# Side-chain swaps in a minibinder for a DUF4440 protein

The starting design is a 92-residue helical minibinder, and its target is a DUF4440 domain-containing protein from Actinomycetota. All structures and binding outcomes here are computed predictions, not measurements.

Target sequence: MALIDDLLELERGFWASAGTTSYYETHMSDNGLCVFSFGHLDKEGTKAGVESAGPWTHFDFNDIQVHVLDDHAATISYRADADRDGKPYRAMVTSVYSRATGKWQLVVHQQTELAET

Starting binder: MESEEEKERKREKIYEALLKLIELVIEMRKEGEIDEEKYEEIIRMLLRLLKNPDEISPEDVRELKSVFLESGSDFMYTFLVGAIIYEILKEV

Computed backbone of the complex, before any changes:
């Protein structure tokens, strides 16, 4: 239970900190990468995007799965259902974490935005 | 003093980022995130910057970001605008 709880706490931290960059400075690896259909962003580019987009009004995670790769690496995936100022956002999310440095840090994050139905 | 190779690399990065912004604003117009007047304003700014990438100032880029974000509320569009603008600011 500790691993899924640890990774969820980190993911919730990233979503709760949107609009600011200090959580990314602490919990995203310096060589971390965010992936979009448009391309890749490094840590500084991701921080710029998050700061520009601003905070979420609400978010929730569903269908959470964790895959343990080894003692120092794991993935977490889920569906995010979120809202910003009355505008919905839904995405499938996968995050890759490493604790090779002694603490879990985000190494790769990908969001695949879901179409409205 | 920047080498000729470094100047050319920066220009290429700026050019690629400006093209991404053009693609983004076209999609924003198609999806109804901005009206025709805002679309034309942004396109004129982007095309002007594309003509002279070596003359782009940080203030030009900040003005572009401000105009982009005046109307945007969609997360992905506002996130991408912020991220792509950062790619230009690194080089100017």

The binder sits on the target mainly through helix 4. Its F75 lies against target A53, W56 and Y89, while its M76, F79, L80 and A83 cover a hydrophobic patch including target F36, F38 and L41. Binder Y86 rests on a target helix, and two binder loops make polar contacts with target R84 or K87.

## K65A+G82A

With K65A+G82A in place, the binder is predicted to fall far short of the starting design. Both original residues only graze the target helix around S52, and the variant has no reliable bound pose. Position 82 may lack room for a side chain, but either swap could be responsible.

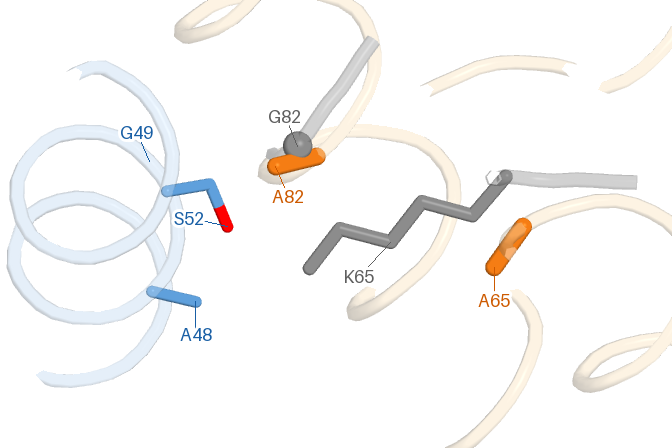
G82A and K65A near target A48, G49 and S52, with old side chains gray, new ones orange and target residues blue. These views use one predicted model apiece and draw its polar contacts as dashes; the text counts only contacts that most of the models share.

## L80M

L80M is expected to leave binding about as it is. Methionine rests on target F38 just as leucine does, suggesting that either hydrophobic chain serves. The starting design stays.

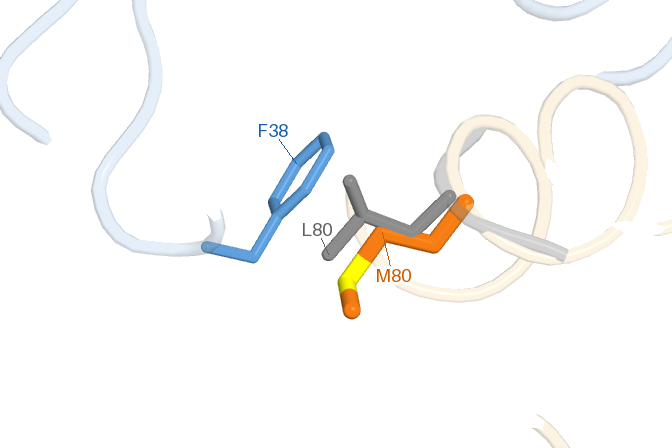
L80M beside target F38.

## S73T+F75H

The binder bearing S73T+F75H is predicted to outperform the start and becomes the best design so far. Histidine keeps the packing on target A53 and W56, loses Y89, and adds hydrogen bonds to W56 and the G54 backbone, which a phenylalanine ring cannot supply. In the preceding binder loop, position 73 trades a backbone hydrogen bond to target R84 for a bond to D85. A polar ring plausibly suits this site, though neither swap is tested alone.

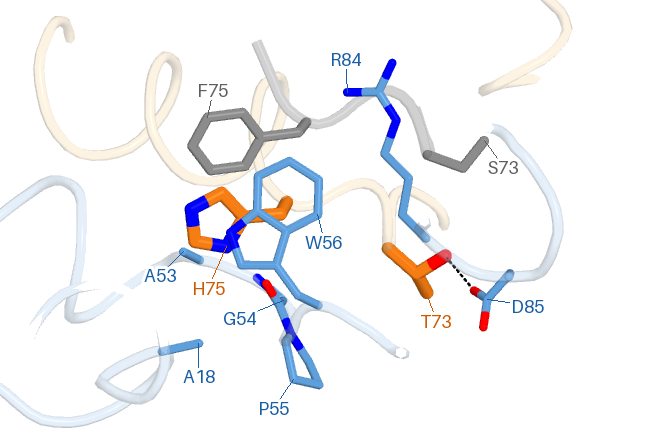
F75H and S73T with target A53, G54, W56, R84 and D85.

## V81I

Following V81I, the modelled complex shows weaker binding than the best design so far. Neither side chain at this helix 4 position steadily touches the target, and binder D74 even gains a salt bridge to target K87. Binder T78 slips off target A53, but the contacts offer no clear explanation.

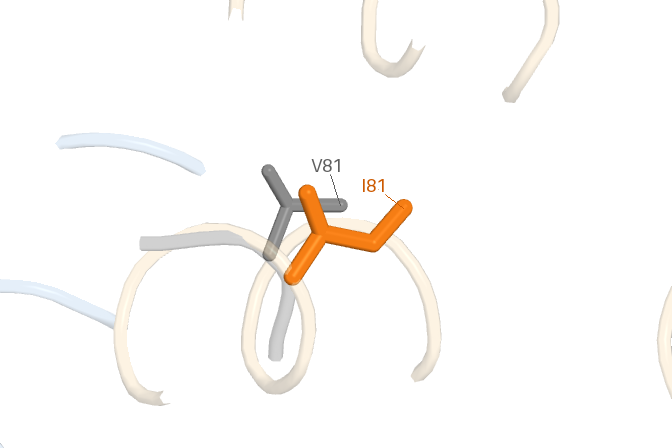
V81I, with no target residue close enough to draw.

## T78R+I84Y

Variant T78R+I84Y brings a predicted gain in affinity, and both swaps carry forward. On helix 4, arginine keeps threonine's contact with target A53 and hydrogen-bonds to the backbone of S52 instead of G54, despite the like charge of target R84 nearby. Binder Y84 settles against target F38, which isoleucine only brushes. Either change could account for the gain.

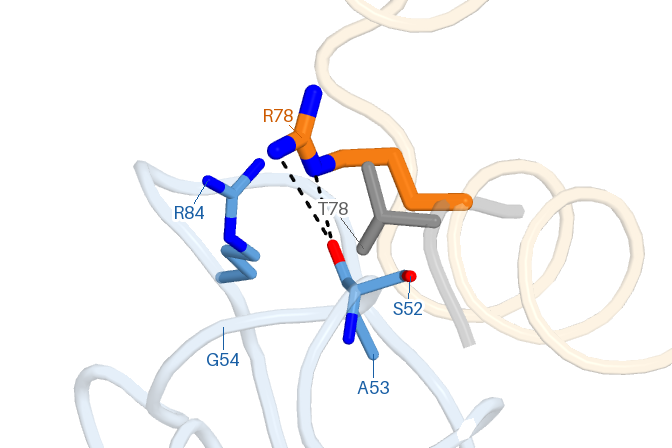
T78R with target S52, A53, G54 and R84.

## T73W+R78V

With T73W+R78V, the binder is predicted to do far worse than the best design so far. Tryptophan gives up the binder loop's hydrogen bonds to target R84 and K87 at position 73. Valine still touches target A53 but cannot replace arginine's bond to the S52 backbone. Binder H75 also loses its bond to target G54, so a disrupted polar network is a plausible cause.

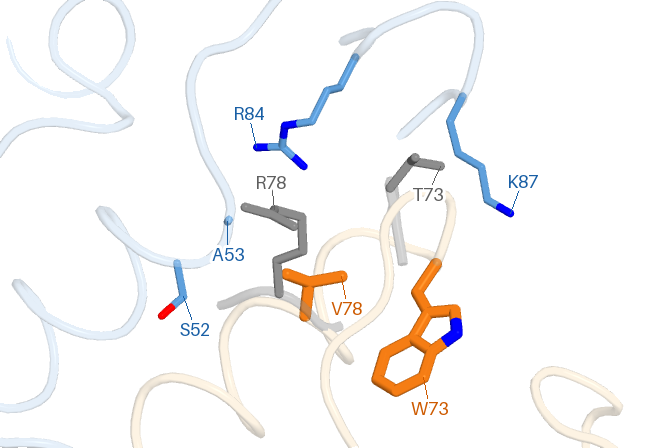
R78V and T73W with target S52, A53, R84 and K87.

## H75Q+Y86H

H75Q+Y86H is expected to weaken binding. Glutamine retains the bond to target G54 but loses histidine's packing on R84, while binder H86 touches the same target residues as tyrosine: E44, G45 and A48. Binder Y84 also leaves target F38. Removing one ring and shrinking another may loosen the fit.

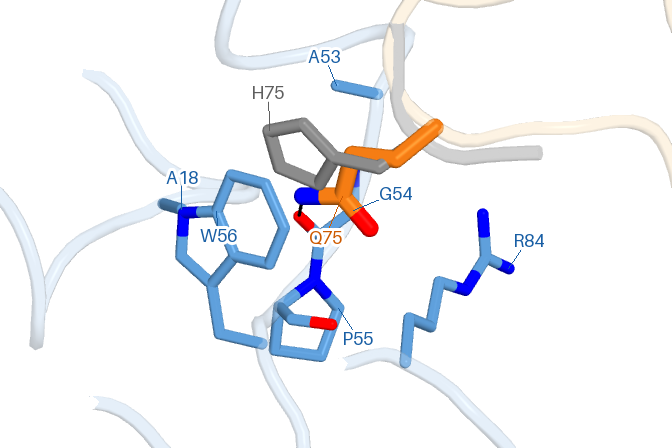
H75Q with target A53, G54, W56 and R84.

## L80Y+G82Y

The binder bearing L80Y+G82Y is predicted to trail the best design so far by a wide margin. Y80 adds contact with target F36 and a hydrogen bond to S37, and binder Y82 presses on target S52. Yet binder K65, T73 and H75 lose their bonds to target S52, R84 and G54, respectively. The added bulk may shift how the helix sits.

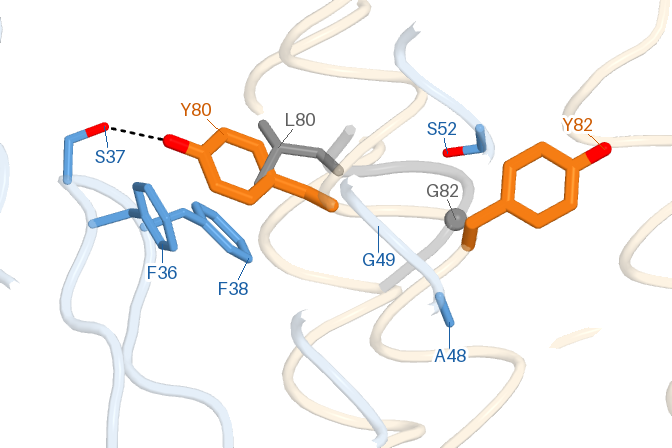
L80Y and G82Y with target F36, S37, F38, A48, G49 and S52.

## A83M

Following A83M, the modelled complex shows greatly impaired binding. Alanine sits on target L41; methionine reaches F38 as well, but binder K65 and T73 lose hydrogen bonds and binder H75 leaves target A53. This single swap suggests that a long side chain here displaces helix 4.

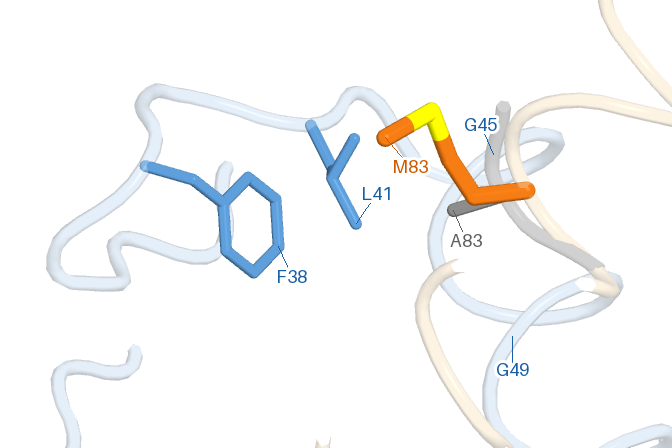
A83M with target F38, L41, G45 and G49.

## R78Y+F79Q

Variant R78Y+F79Q brings a large predicted loss in affinity. With no dependable pose, only the old contacts offer clues. Binder F79 nestles among target F36, F38, L41, G49, V50 and A53, nonpolar surroundings that probably suit glutamine poorly. Replacing binder R78, which bonds to the target S52 backbone, may also contribute.

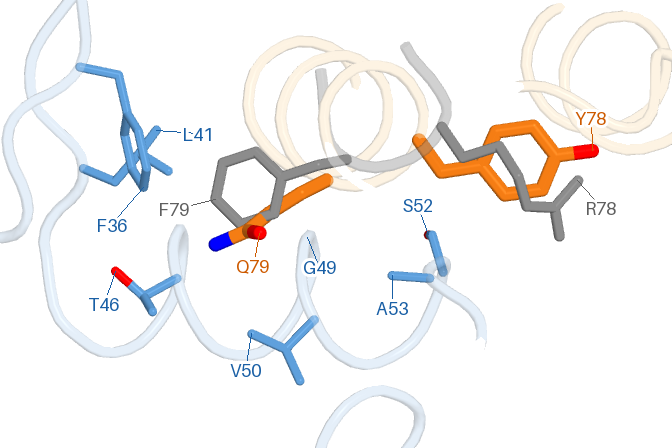
F79Q and R78Y with target F36, L41, V50, S52 and A53.

## L69N+H75Y

With L69N+H75Y in place, the binder is predicted to underperform the best design so far. Tyrosine preserves the packing on target A53, W56 and R84 but lacks histidine's bond to the G54 backbone. On binder helix 3, position 69 loses its light touch on target S52, and binder K65 loses its bond there. Either region could explain the decline.

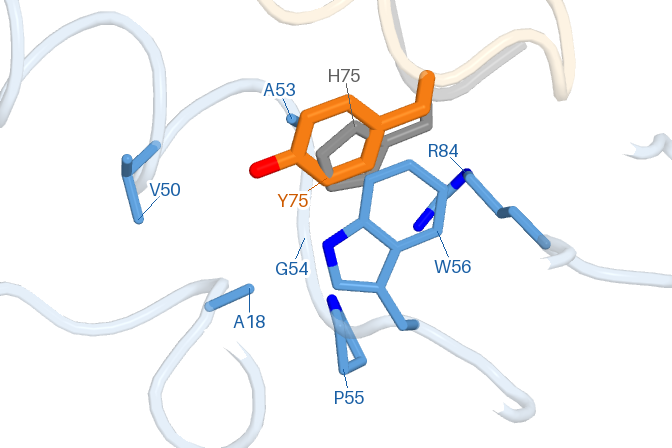
H75Y with target A53, G54, W56 and R84.

## F79Y+Y86N

F79Y+Y86N is expected to reduce binding. Y79 loses target F38 and brings a hydroxyl into hydrophobic surroundings, where burying it may be costly. The shorter binder N86 keeps target A48 but no longer reaches E44 or G45.

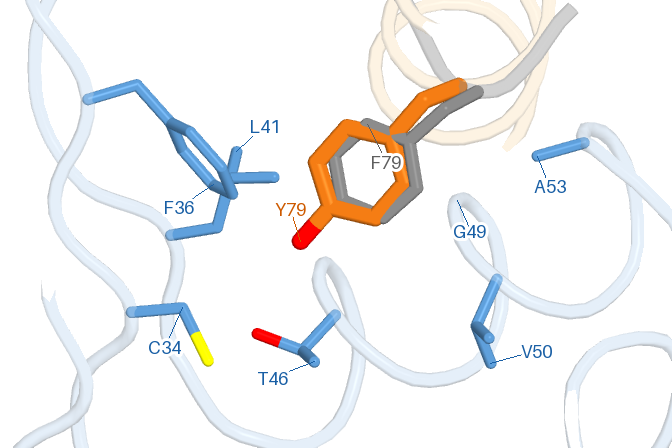
F79Y among target F36, L41, G49, V50 and A53.

## L80Q

The binder bearing L80Q is predicted to outperform the best design so far, and takes its place. Glutamine lies against target F38 as leucine does, while binder M76 gains contact with that ring and binder Y84 loses it. An amide might suit a partly exposed position, but the contacts do not settle the reason.

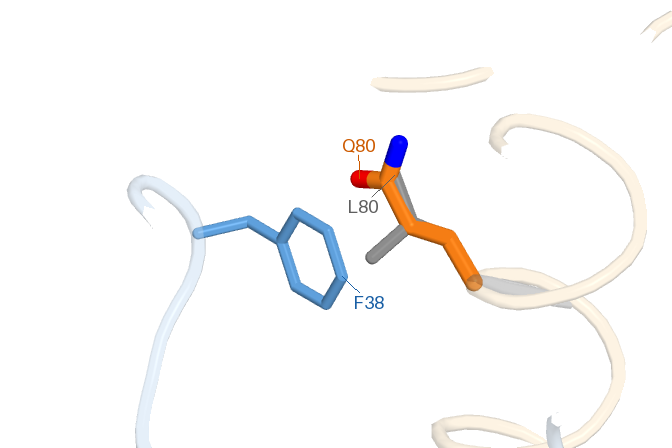
L80Q beside target F38.

## M76Y

Following M76Y, the modelled complex shows essentially unchanged binding, so methionine stays. Tyrosine covers the same target residues, F36, F38, W56 and Y89, and adds a hydrogen bond to Q111. That bond may only repay the cost of taking the hydroxyl out of water.

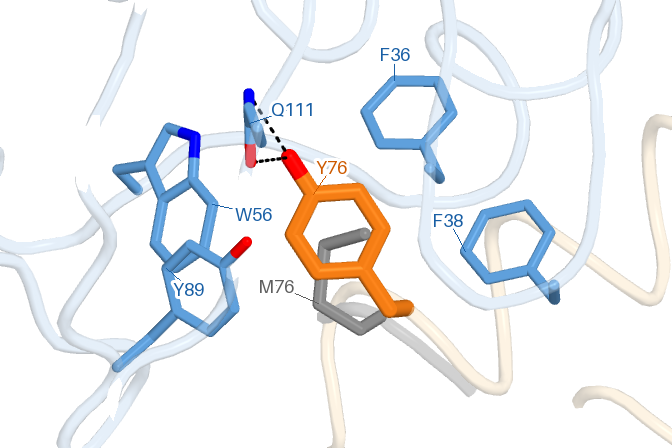
M76Y with target F36, F38, W56, Y89 and Q111.

## D74Y+M76L

Variant D74Y+M76L brings a predicted loss in affinity. In the binder loop, aspartate only skims the target, whereas tyrosine meets target Y89 and bonds to E113. Leucine keeps target Y89 and gains E113 but gives up F36, F38 and W56, and binder H75 loses its bond to target G54. These losses may outweigh the new contacts.

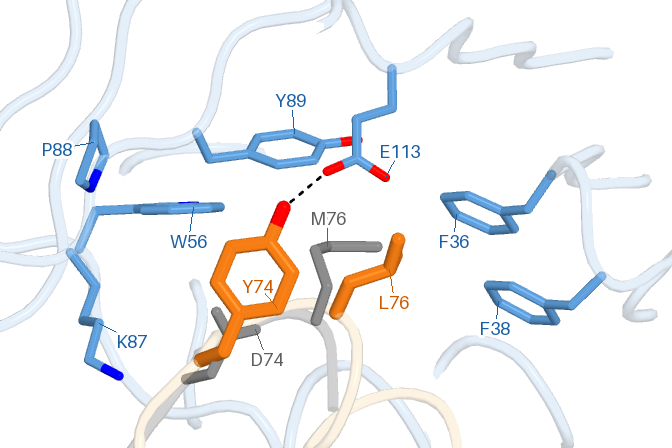
M76L and D74Y with target F36, F38, W56, Y89 and E113.

## L19E+D60E

With L19E+D60E in place, the binder is predicted to roughly match the best design so far, and neither swap is kept. These positions, on helices 1 and 3, make no lasting target contact before or after, which fits the neutral result.

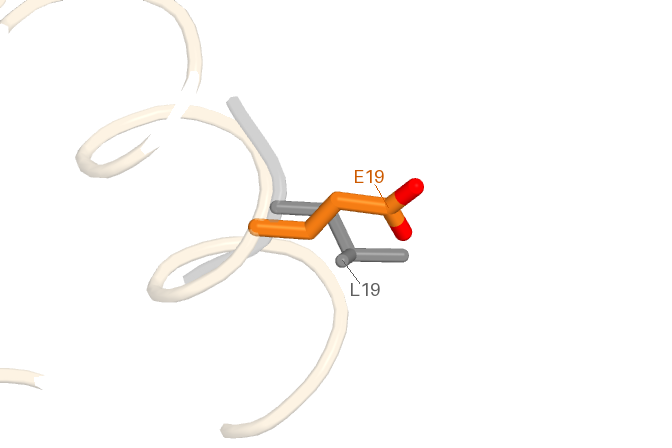
L19E, with no target residue close enough to draw.

## The final design

The best design overall carries S73T+F75H+T78R+L80Q+I84Y. It is predicted to bind far better than the start, with a confidently modelled interface.

Final binder: MESEEEKERKREKIYEALLKLIELVIEMRKEGEIDEEKYEEIIRMLLRLLKNPDEISPEDVRELKSVFLESGTDHMYRFQVGAYIYEILKEV

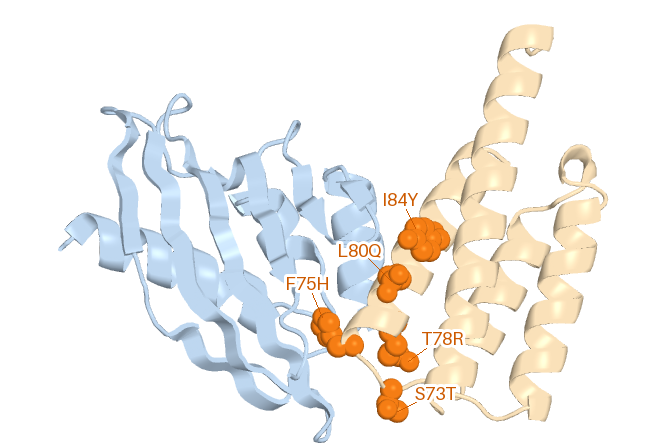
The final complex, with the target pale blue, the binder pale orange and the changed side chains as orange spheres.

## What this target wants

The predictions favor a binder helix with a hydrophobic center. Binder F79 fills the patch around target F36, L41 and V50, and binder position 76 reaches the target's aromatic cluster about equally well with methionine or tyrosine. Binder Y86 covers the target helix; smaller replacements fare worse, though only paired swaps test them.

Around that center, the predictions favor side chains that both pack and hydrogen-bond to the target backbone: H75 and R78, which arrive alongside T73 and Y84 and share the credit with them. At binder position 80, a single swap supports glutamine over leucine.

They also favor keeping binder A83 small, and probably G82 too. Avoid bulk there, polar groups at 79, and swaps that sacrifice the backbone bonds made by 75 and 78. Extra contacts alone do not ensure better predicted binding, especially when existing ones are lost in exchange.